# Fitting a minibinder to a CENP-V/GFA domain

The surface this binder covers is a patchwork of strands, loops and a little helix, with charged side chains scattered around exposed aromatic and aliphatic ones. It belongs to a CENP-V/GFA domain-containing protein from Alphaproteobacteria, and the sequence used here may be just one domain of that protein.

Target sequence: MSRDAIRNAQCSCGQFRLTVRGDPEWVNMCNCYDCQRRSGSAFHIAGFFREEQVLENEGDRTLYRRPTNEGRTLDLEFCPVCGVSLLFRVKLRPGMVAIHAGCFADRDFPAPDKIWFAHRAHPWVVLPPGENMTPPPE

The starting design, a helical minibinder of 64 residues: NLLDELDKYGLSEDERRNVILGYRMANNKLTLPQFEELVDIVRRAFRKGKTYDQVADDVHDFIQ

This is the structural model for those sequences.
Amino acid sequence: MSRDAIRNAQCSCGQFRLTVRGDPEWVNMCNCYDCQRRSGSAFHIAGFFREEQVLENEGDRTLYRRPTNEGRTLDLEFCPVCGVSLLFRVKLRPGMVAIHAGCFADRDFPAPDKIWFAHRAHPWVVLPPGENMTPPPE
Amino acid sequence: NLLDELDKYGLSEDERRNVILGYRMANNKLTLPQFEELVDIVRRAFRKGKTYDQVADDVHDFIQ
Repeated sequence: MSRDAIRNAQCSCGQFRLTVRGDPEWVNMCNCYDCQRRSGSAFHIAGFFREEQVLENEGDRTLYRRPTNEGRTLDLEFCPVCGVSLLFRVKLRPGMVAIHAGCFADRDFPAPDKIWFAHRAHPWVVLPPGENMTPPPE
Repeated sequence: NLLDELDKYGLSEDERRNVILGYRMANNKLTLPQFEELVDIVRRAFRKGKTYDQVADDVHDFIQ
């Protein structure tokens, strides 16, 4: 997809929605247990975009600040009407927004290029051919 | 690259692996203070008796 392409992401009911220009900087597939729980799925996939790629950001959202270690939080935004989590932001990546890949509902959305916690994936999940970010200890 | 200076911190093998993991999770883009915070997080987690895999969760939380 070209860097000028327009991509639309939304929650299930459509009231919380984003329009972005271009491709994500990278796409994570994460199999850690928190990502499985918070997505309600066998794994979590998000594309990381620069904030300037976001052209429109509309609708009501609820902020959930998930506690992490050392007093930090992961800040998730979800639709208060239908419950779908659409995006999150991380403190170490200012100027970036992570958008859940499923919310684009687009089979041509870029495949994951980074695979996290592959050893925690369900045995019936066939992993995409991304970089293994969590190799086992030697 | 900050990983080239890792020997200066006197890390055990497991601590070293988790610091390398976190630096890679950050796409090799941490400031020196952030890198030193990562080292401290890893050291504290191992002092609490966590396994390599449990410490990987702490590292992931720091990077997010």

Every structure and binding outcome here is computed, and none is measured. Each variant is built on the running best and compared with it, and its replacements carry forward only if it comes out ahead.

## The tip of helix 4

Binder Ile63, near the chain's end, only grazes target Val90, Leu92 and Arg93. Is I63V a neutral change for predicted binding?

Prediction: Yes, about neutral. Val63 rests against target Leu92, so one branched hydrophobic side chain seems to serve as well as the other. The starting design remains the running best.

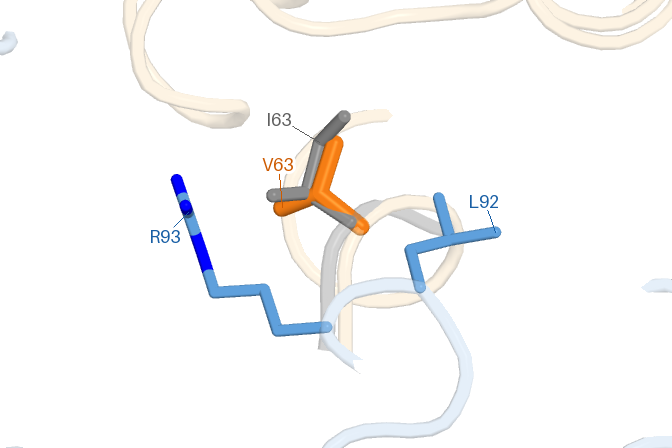
I63V beside target Leu92 and Arg93, with the old side chain in gray, the new one in orange and target residues in blue. The close-ups each come from a single predicted structure, whose polar contacts are dashed; a bond that most other predictions lack is treated as absent in the text.

## Polar contacts across the binding face

Binder Met25 lies against target Trp116 and Phe117 and has a backbone hydrogen bond with Arg93. Binder Asp53 hydrogen-bonds to target His119 and holds Arg120 by a salt bridge and a backbone hydrogen bond. Is M25L with D53Q an improvement over the running best?

Prediction: No, a step backward. The binder cannot be placed reliably on the target. Losing the charge opposite Arg120 could be responsible, but so could a branched leucine fitting poorly against the rings.

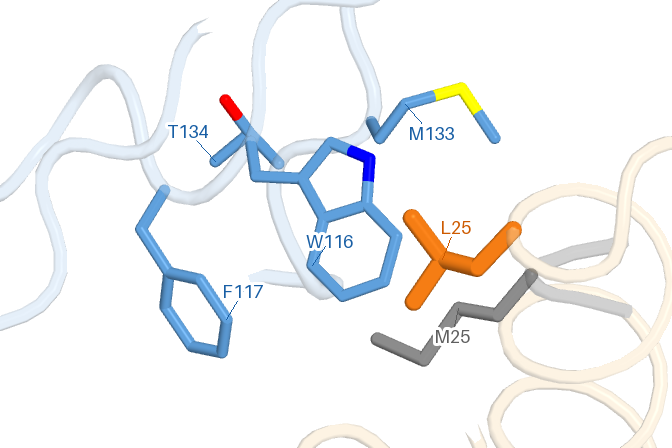
M25L with target Trp116, Phe117, Met133 and Thr134.

Binder Glu37 forms a salt bridge with target Arg72, while binder Asp61 pairs with target Arg66 and touches Thr68. Would E37D and D61L be worth keeping?

Prediction: No, modelled binding declines, and no trustworthy bound arrangement emerges. Aspartate has less reach than glutamate and leucine has no charge, so either arginine pairing may suffer.

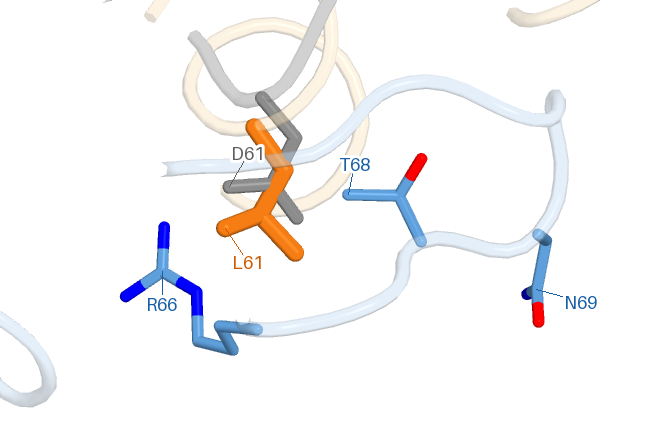
D61L near target Arg66, Thr68 and Asn69.

E37Y replaces the same binder glutamate opposite target Arg72, and D58P replaces a binder aspartate that brushes target Asn69. What is their impact on predicted binding strength?

Prediction: It decreases, and the binder's position becomes uncertain. Tyrosine cannot supply the salt bridge, and proline, lacking a backbone amide hydrogen, may distort helix 4.

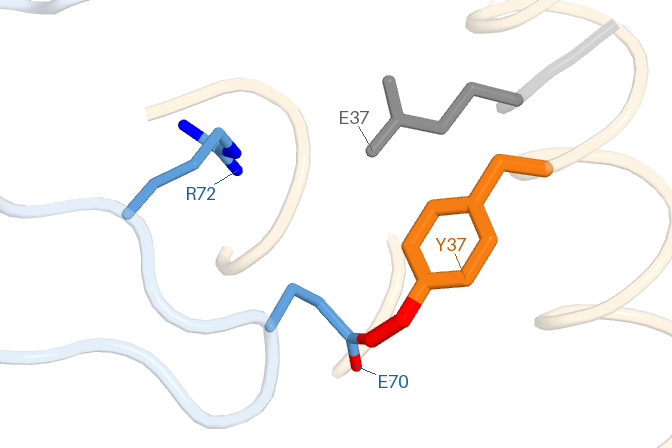
E37Y beside target Glu70 and Arg72.

Binder Arg44 pairs with target Glu70, and binder Asp53 engages target His119 and Arg120. Is R44L with D53L a neutral change?

Prediction: No, it is detrimental. There is no dependable complex to inspect, but trading charged partners for leucines plausibly leaves polar target groups unsatisfied.

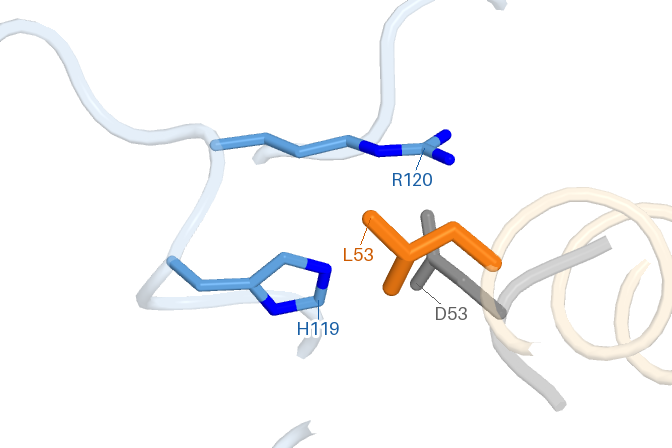
D53L next to target His119 and Arg120.

## The loop after helix 2

Binder Asn27 makes only glancing contact with target Trp26, Arg93 and Lys114. Is N27D an improvement over the running best, still the starting design?

Prediction: Yes, an improvement. Asp27 forms salt bridges with target Arg93 and Lys114, although binder Gln34 slips off target Leu92. Aspartate has nearly the shape of asparagine, so the gain probably comes from putting a negative charge beside basic residues. N27D carries forward.

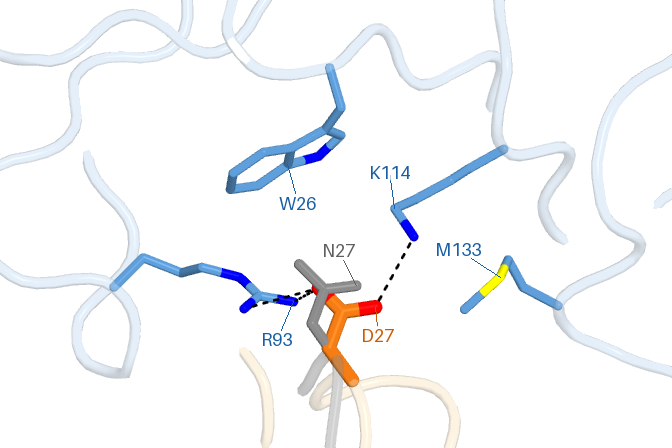
N27D among target Trp26, Arg93, Lys114 and Met133.

## Along helix 4 and its neighbors

Binder Ala56 touches target Phe117, and binder Arg44 still pairs with target Glu70. Would R44K and A56M be worth adopting together?

Prediction: Yes, computed binding improves. Met56 reaches across target Phe117, His119 and Thr134, while Lys44 finds no lasting partner. Binder Leu21 loses its packing with target Thr134, and binder Met25 its hold on target Arg93 and Phe117. Methionine may fill space that alanine leaves empty, though neither replacement is tested alone. Both join the running best.

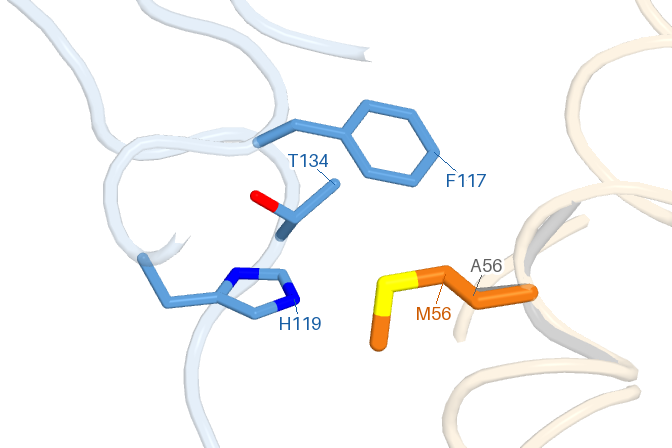
A56M with target Phe117, His119 and Thr134.

Binder Tyr52 leans on target Pro137. How does Y52L affect predicted binding strength?

Prediction: It decreases. Leu52 makes no consistent target contact, and binder Asp58 and Phe62 lose the backbone hydrogen bonds with target Asn69 that they have in the running best. Aromatic rings stack well on proline, and leucine probably lacks the reach and flat face to substitute.

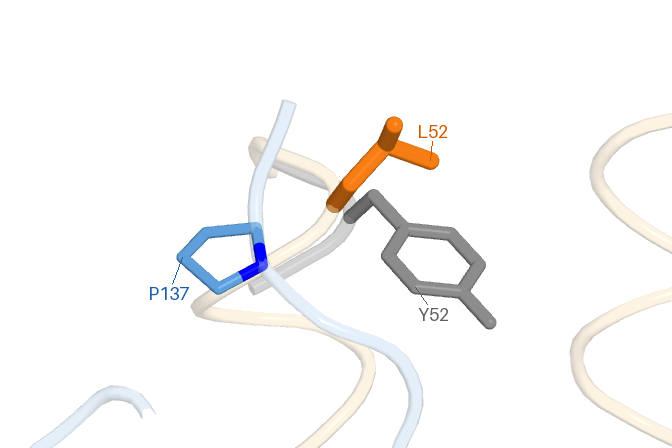
Y52L beside target Pro137.

Binder Phe62 packs against target Leu92 and has backbone hydrogen bonds with Asn69 and Arg72. Binder Gln64 touches target Leu74 and bonds backbone to backbone with Lys91. Is F62V with Q64I neutral for modelled binding?

Prediction: No, it is strongly detrimental. Val62 keeps only the Arg72 bond, and Ile64 shifts to target Thr68, Val90 and Arg72. Binder His60 also leaves target Trp116. Removing the large ring may unseat the helix end, though the terminal replacement could contribute.

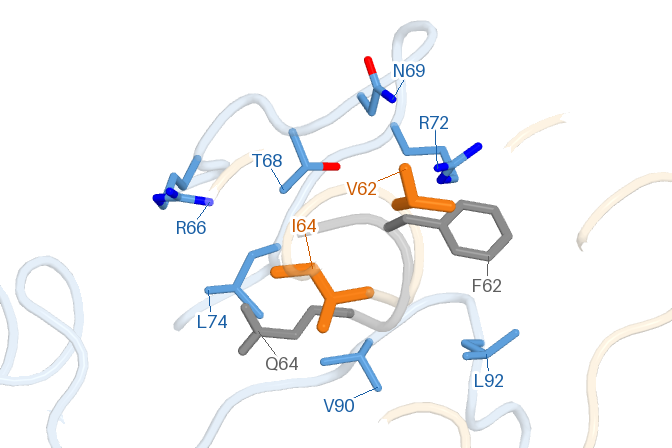
F62V and Q64I among target Thr68, Asn69, Arg72, Leu74, Val90 and Leu92.

Binder His60 sits against target Trp116 and Phe117. Does H60K, combined with Y52L opposite target Pro137, improve on the running best?

Prediction: No, it is a step backward. Leu52 hardly reaches the proline. Lys60 keeps the aromatic contacts and adds target Cys30 and Cys32, but brings its positive charge near target Arg38. That may be repulsive, yet Y52L already loses on its own, so the lysine's effect is unclear.

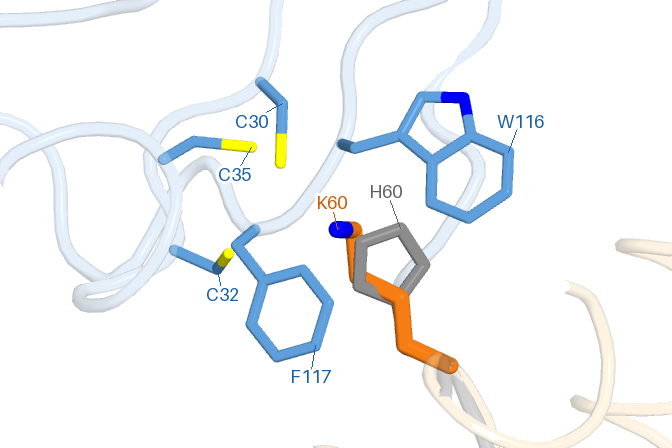
H60K with target Cys30, Cys32, Cys35, Trp116 and Phe117.

Binder Asp53 and Asp61 form salt bridges with target Arg120 and Arg66, respectively. Would D53E with D61W be worth keeping?

Prediction: No, expected binding declines sharply. Glu53 retains its salt bridge and the hydrogen bond to target His119, but drops the backbone bond with Arg120. Trp61 lies against target Arg66 and Thr68 without pairing charges, and binder Asp27 loses target Lys114. Added bulk seems a poor exchange for these polar contacts.

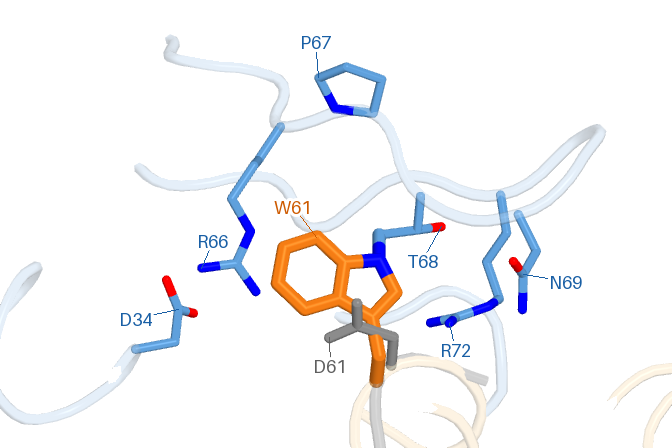
D61W near target Asp34, Arg66, Thr68 and Asn69.

## Helix 2 and the adjoining loop

Binder Leu21 now skims target Met133, Thr134 and Pro135, while binder Asp27 bridges target Arg93 and Lys114. What do L21F and D27N do to predicted binding strength?

Prediction: It falls steeply. Phe21 gains packing against target Trp116, Phe117 and Thr134, but Asn27 forfeits the salt bridges and binder His60 loses Trp116. The result fits the earlier benefit of N27D, although the new ring may also compete with His60 for space.

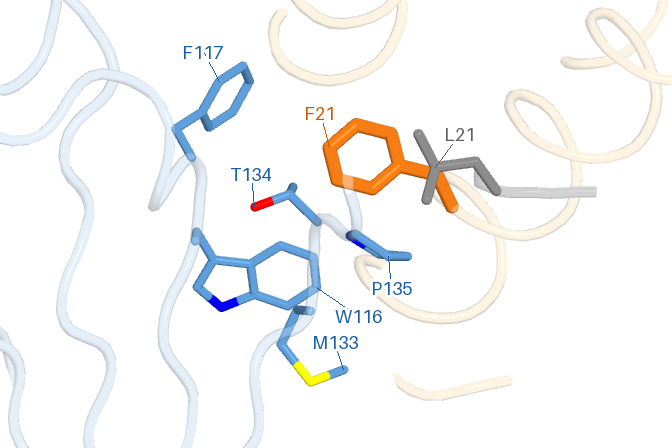
L21F with target Trp116, Phe117, Met133, Thr134 and Pro135.

## The middle of helix 4 and nearby loop

Binder Asp57 forms a salt bridge with target Arg120. Is D57F a neutral change?

Prediction: No, it is highly detrimental. Phe57 touches target Asp34 and Phe117, but the salt bridge is gone, as is the backbone bond between binder Asp53 and Arg120. Binder Glu37 also ends up near the like charge of target Glu70. This lone replacement suggests that the acid helps position the binder in a way extra packing cannot.

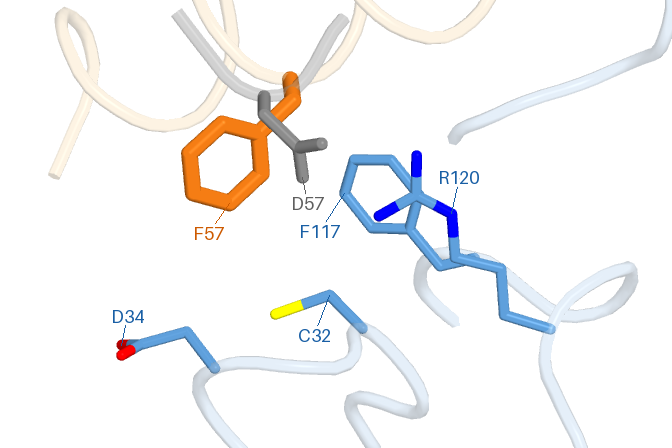
D57F among target Cys32, Asp34, Phe117 and Arg120.

Binder Ala26 is at the fringe of target Arg93, and binder Asp61 contacts target Arg66 and Thr68. Is A26V with D61E an improvement over the running best?

Prediction: No, a large step backward. Val26 remains marginal, while Glu61 loses the Arg66 salt bridge and merely brushes target Thr68 and Asn69. Side-chain length may matter here as well as charge, though valine, a poorer helix former than alanine, could share the blame.

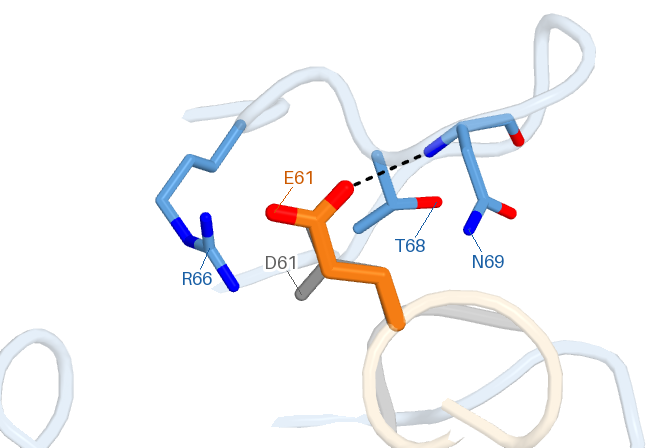
D61E beside target Arg66, Thr68 and Asn69.

Binder Asp27 pairs with target Arg93 and Lys114, and binder Phe62 meets target Asn69, Arg72 and Leu92. Would D27L and F62L be worth adopting?

Prediction: No, modelled binding drops greatly. Leu27 only grazes Lys114. Leu62 packs against Asn69 and Leu92 but loses the backbone hydrogen bonds, and binder Gln64 lets go of target Lys91. The variant probably weakens the loop and the helix end at once.

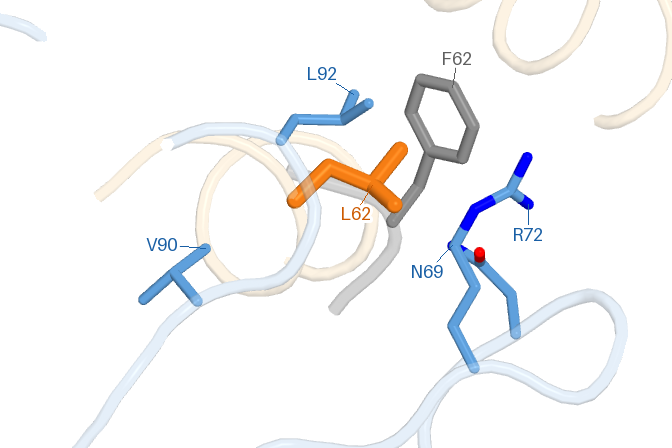
F62L with target Asn69, Arg72, Val90 and Leu92.

D53E and D61F change the binder aspartates paired with target Arg120 and Arg66. What is their impact on computed binding strength?

Prediction: It decreases a great deal. Glu53 preserves the interactions with target His119 and Arg120, whereas Phe61 trades its salt bridge for packing against target Asp34, Arg66 and Thr68. That points toward position 61 as the likelier cause, without isolating it.

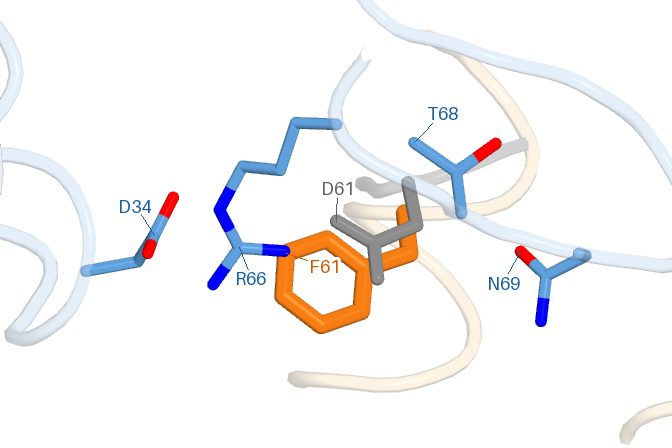
D61F near target Asp34, Arg66, Thr68 and Asn69.

## The target's tail and the interface rim

Binder Arg17 rests on target Pro137, and binder Met56 spans target Phe117, His119 and Thr134. Is R17K with M56L neutral for predicted binding?

Prediction: Yes, roughly neutral. Lys17 only skims target Pro137 and Glu138, and Leu56 keeps just Phe117. Gains elsewhere may compensate, as binder Ile63 settles against target Leu92 and Trp116 and binder Met25 regains its backbone bond with target Arg93. The running best is unchanged.

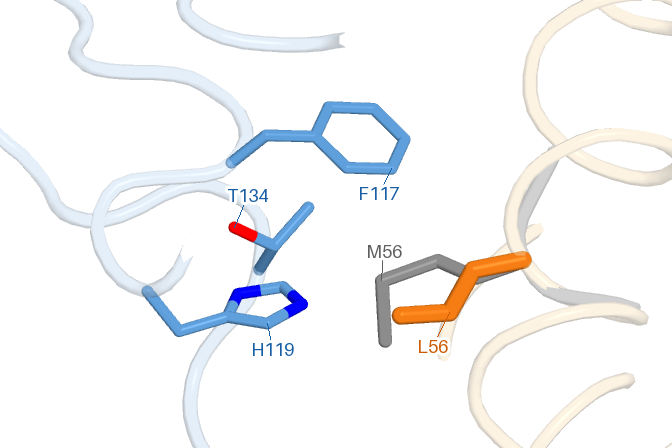
M56L beside target Phe117, His119 and Thr134.

Binder Leu30 lightly contacts target Leu92, and binder Ile41 now sits against target Asn69. Does L30W with I41V improve on the running best?

Prediction: No, it falls far behind. Trp30 finds no stable target contact, Val41 scarcely reaches Asn69, and binder Asp58 and Phe62 lose their backbone bonds to that residue. Isoleucine may support this network, or tryptophan may disturb the binder's loop; the contacts do not settle which.

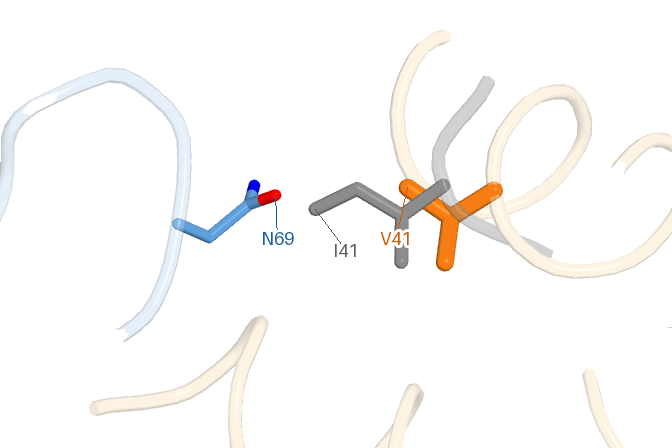
I41V next to target Asn69.

Binder Arg24 makes faint contact with target Met133, as binder Gln34 does with target Leu92. Would R24K and Q34E be worth keeping?

Prediction: Yes, expected binding improves. Lys24 forms a salt bridge with target Glu131 and lies along Met133 and Pro135, while Glu34 packs against Leu92. Binder Leu21 and Met25 recover target Thr134 and Phe117, respectively, though binder Gln64 loses its backbone bond with target Lys91. Lysine may fit the tail better than arginine's broad tip, but the credit cannot be divided. Both replacements carry forward.

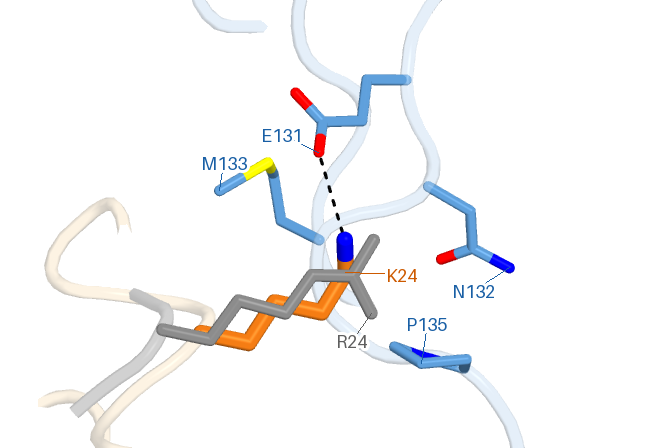
R24K with target Glu131, Asn132, Met133 and Pro135.

## The whole interface

The overall best design carries R24K, N27D, Q34E, R44K and A56M. It is predicted to bind far better than the starting design, and its interface is modelled with confidence.

Final sequence: NLLDELDKYGLSEDERRNVILGYKMADNKLTLPEFEELVDIVRKAFRKGKTYDQVMDDVHDFIQ

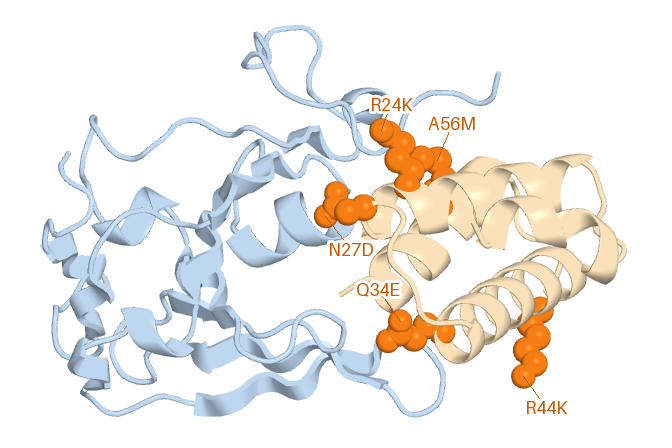
The final complex, with the target in pale blue, the binder in pale orange and side chains that differ from the start as orange spheres.

The predictions favor a binder that meets this target's basic residues with well-placed acids. The clearest cases are binder Asp27, opposite target Arg93 and Lys114, and binder Asp57, opposite target Arg120, since each is tested alone. Paired replacements also support keeping binder Glu37, Asp53 and Asp61 opposite target Arg72, Arg120 and Arg66, respectively. At position 61, even glutamate misses the salt bridge.

Around those charges, the favored design lays binder Met25, Met56 and His60 over the target's Trp116 and Phe117 patch, with leucine apparently tolerated at 56. It keeps aromatic rings at binder positions 52 and 62 for target Pro137 and Leu92, isoleucine at 41 beside target Asn69, and lysine at 24 for target Glu131.

The changes to avoid, by these predictions, are swapping interface acids for hydrophobic bulk, shrinking those aromatic rings and, more tentatively, putting proline in helix 4. Added packing looks most promising where it leaves the binder's acids paired with their partners.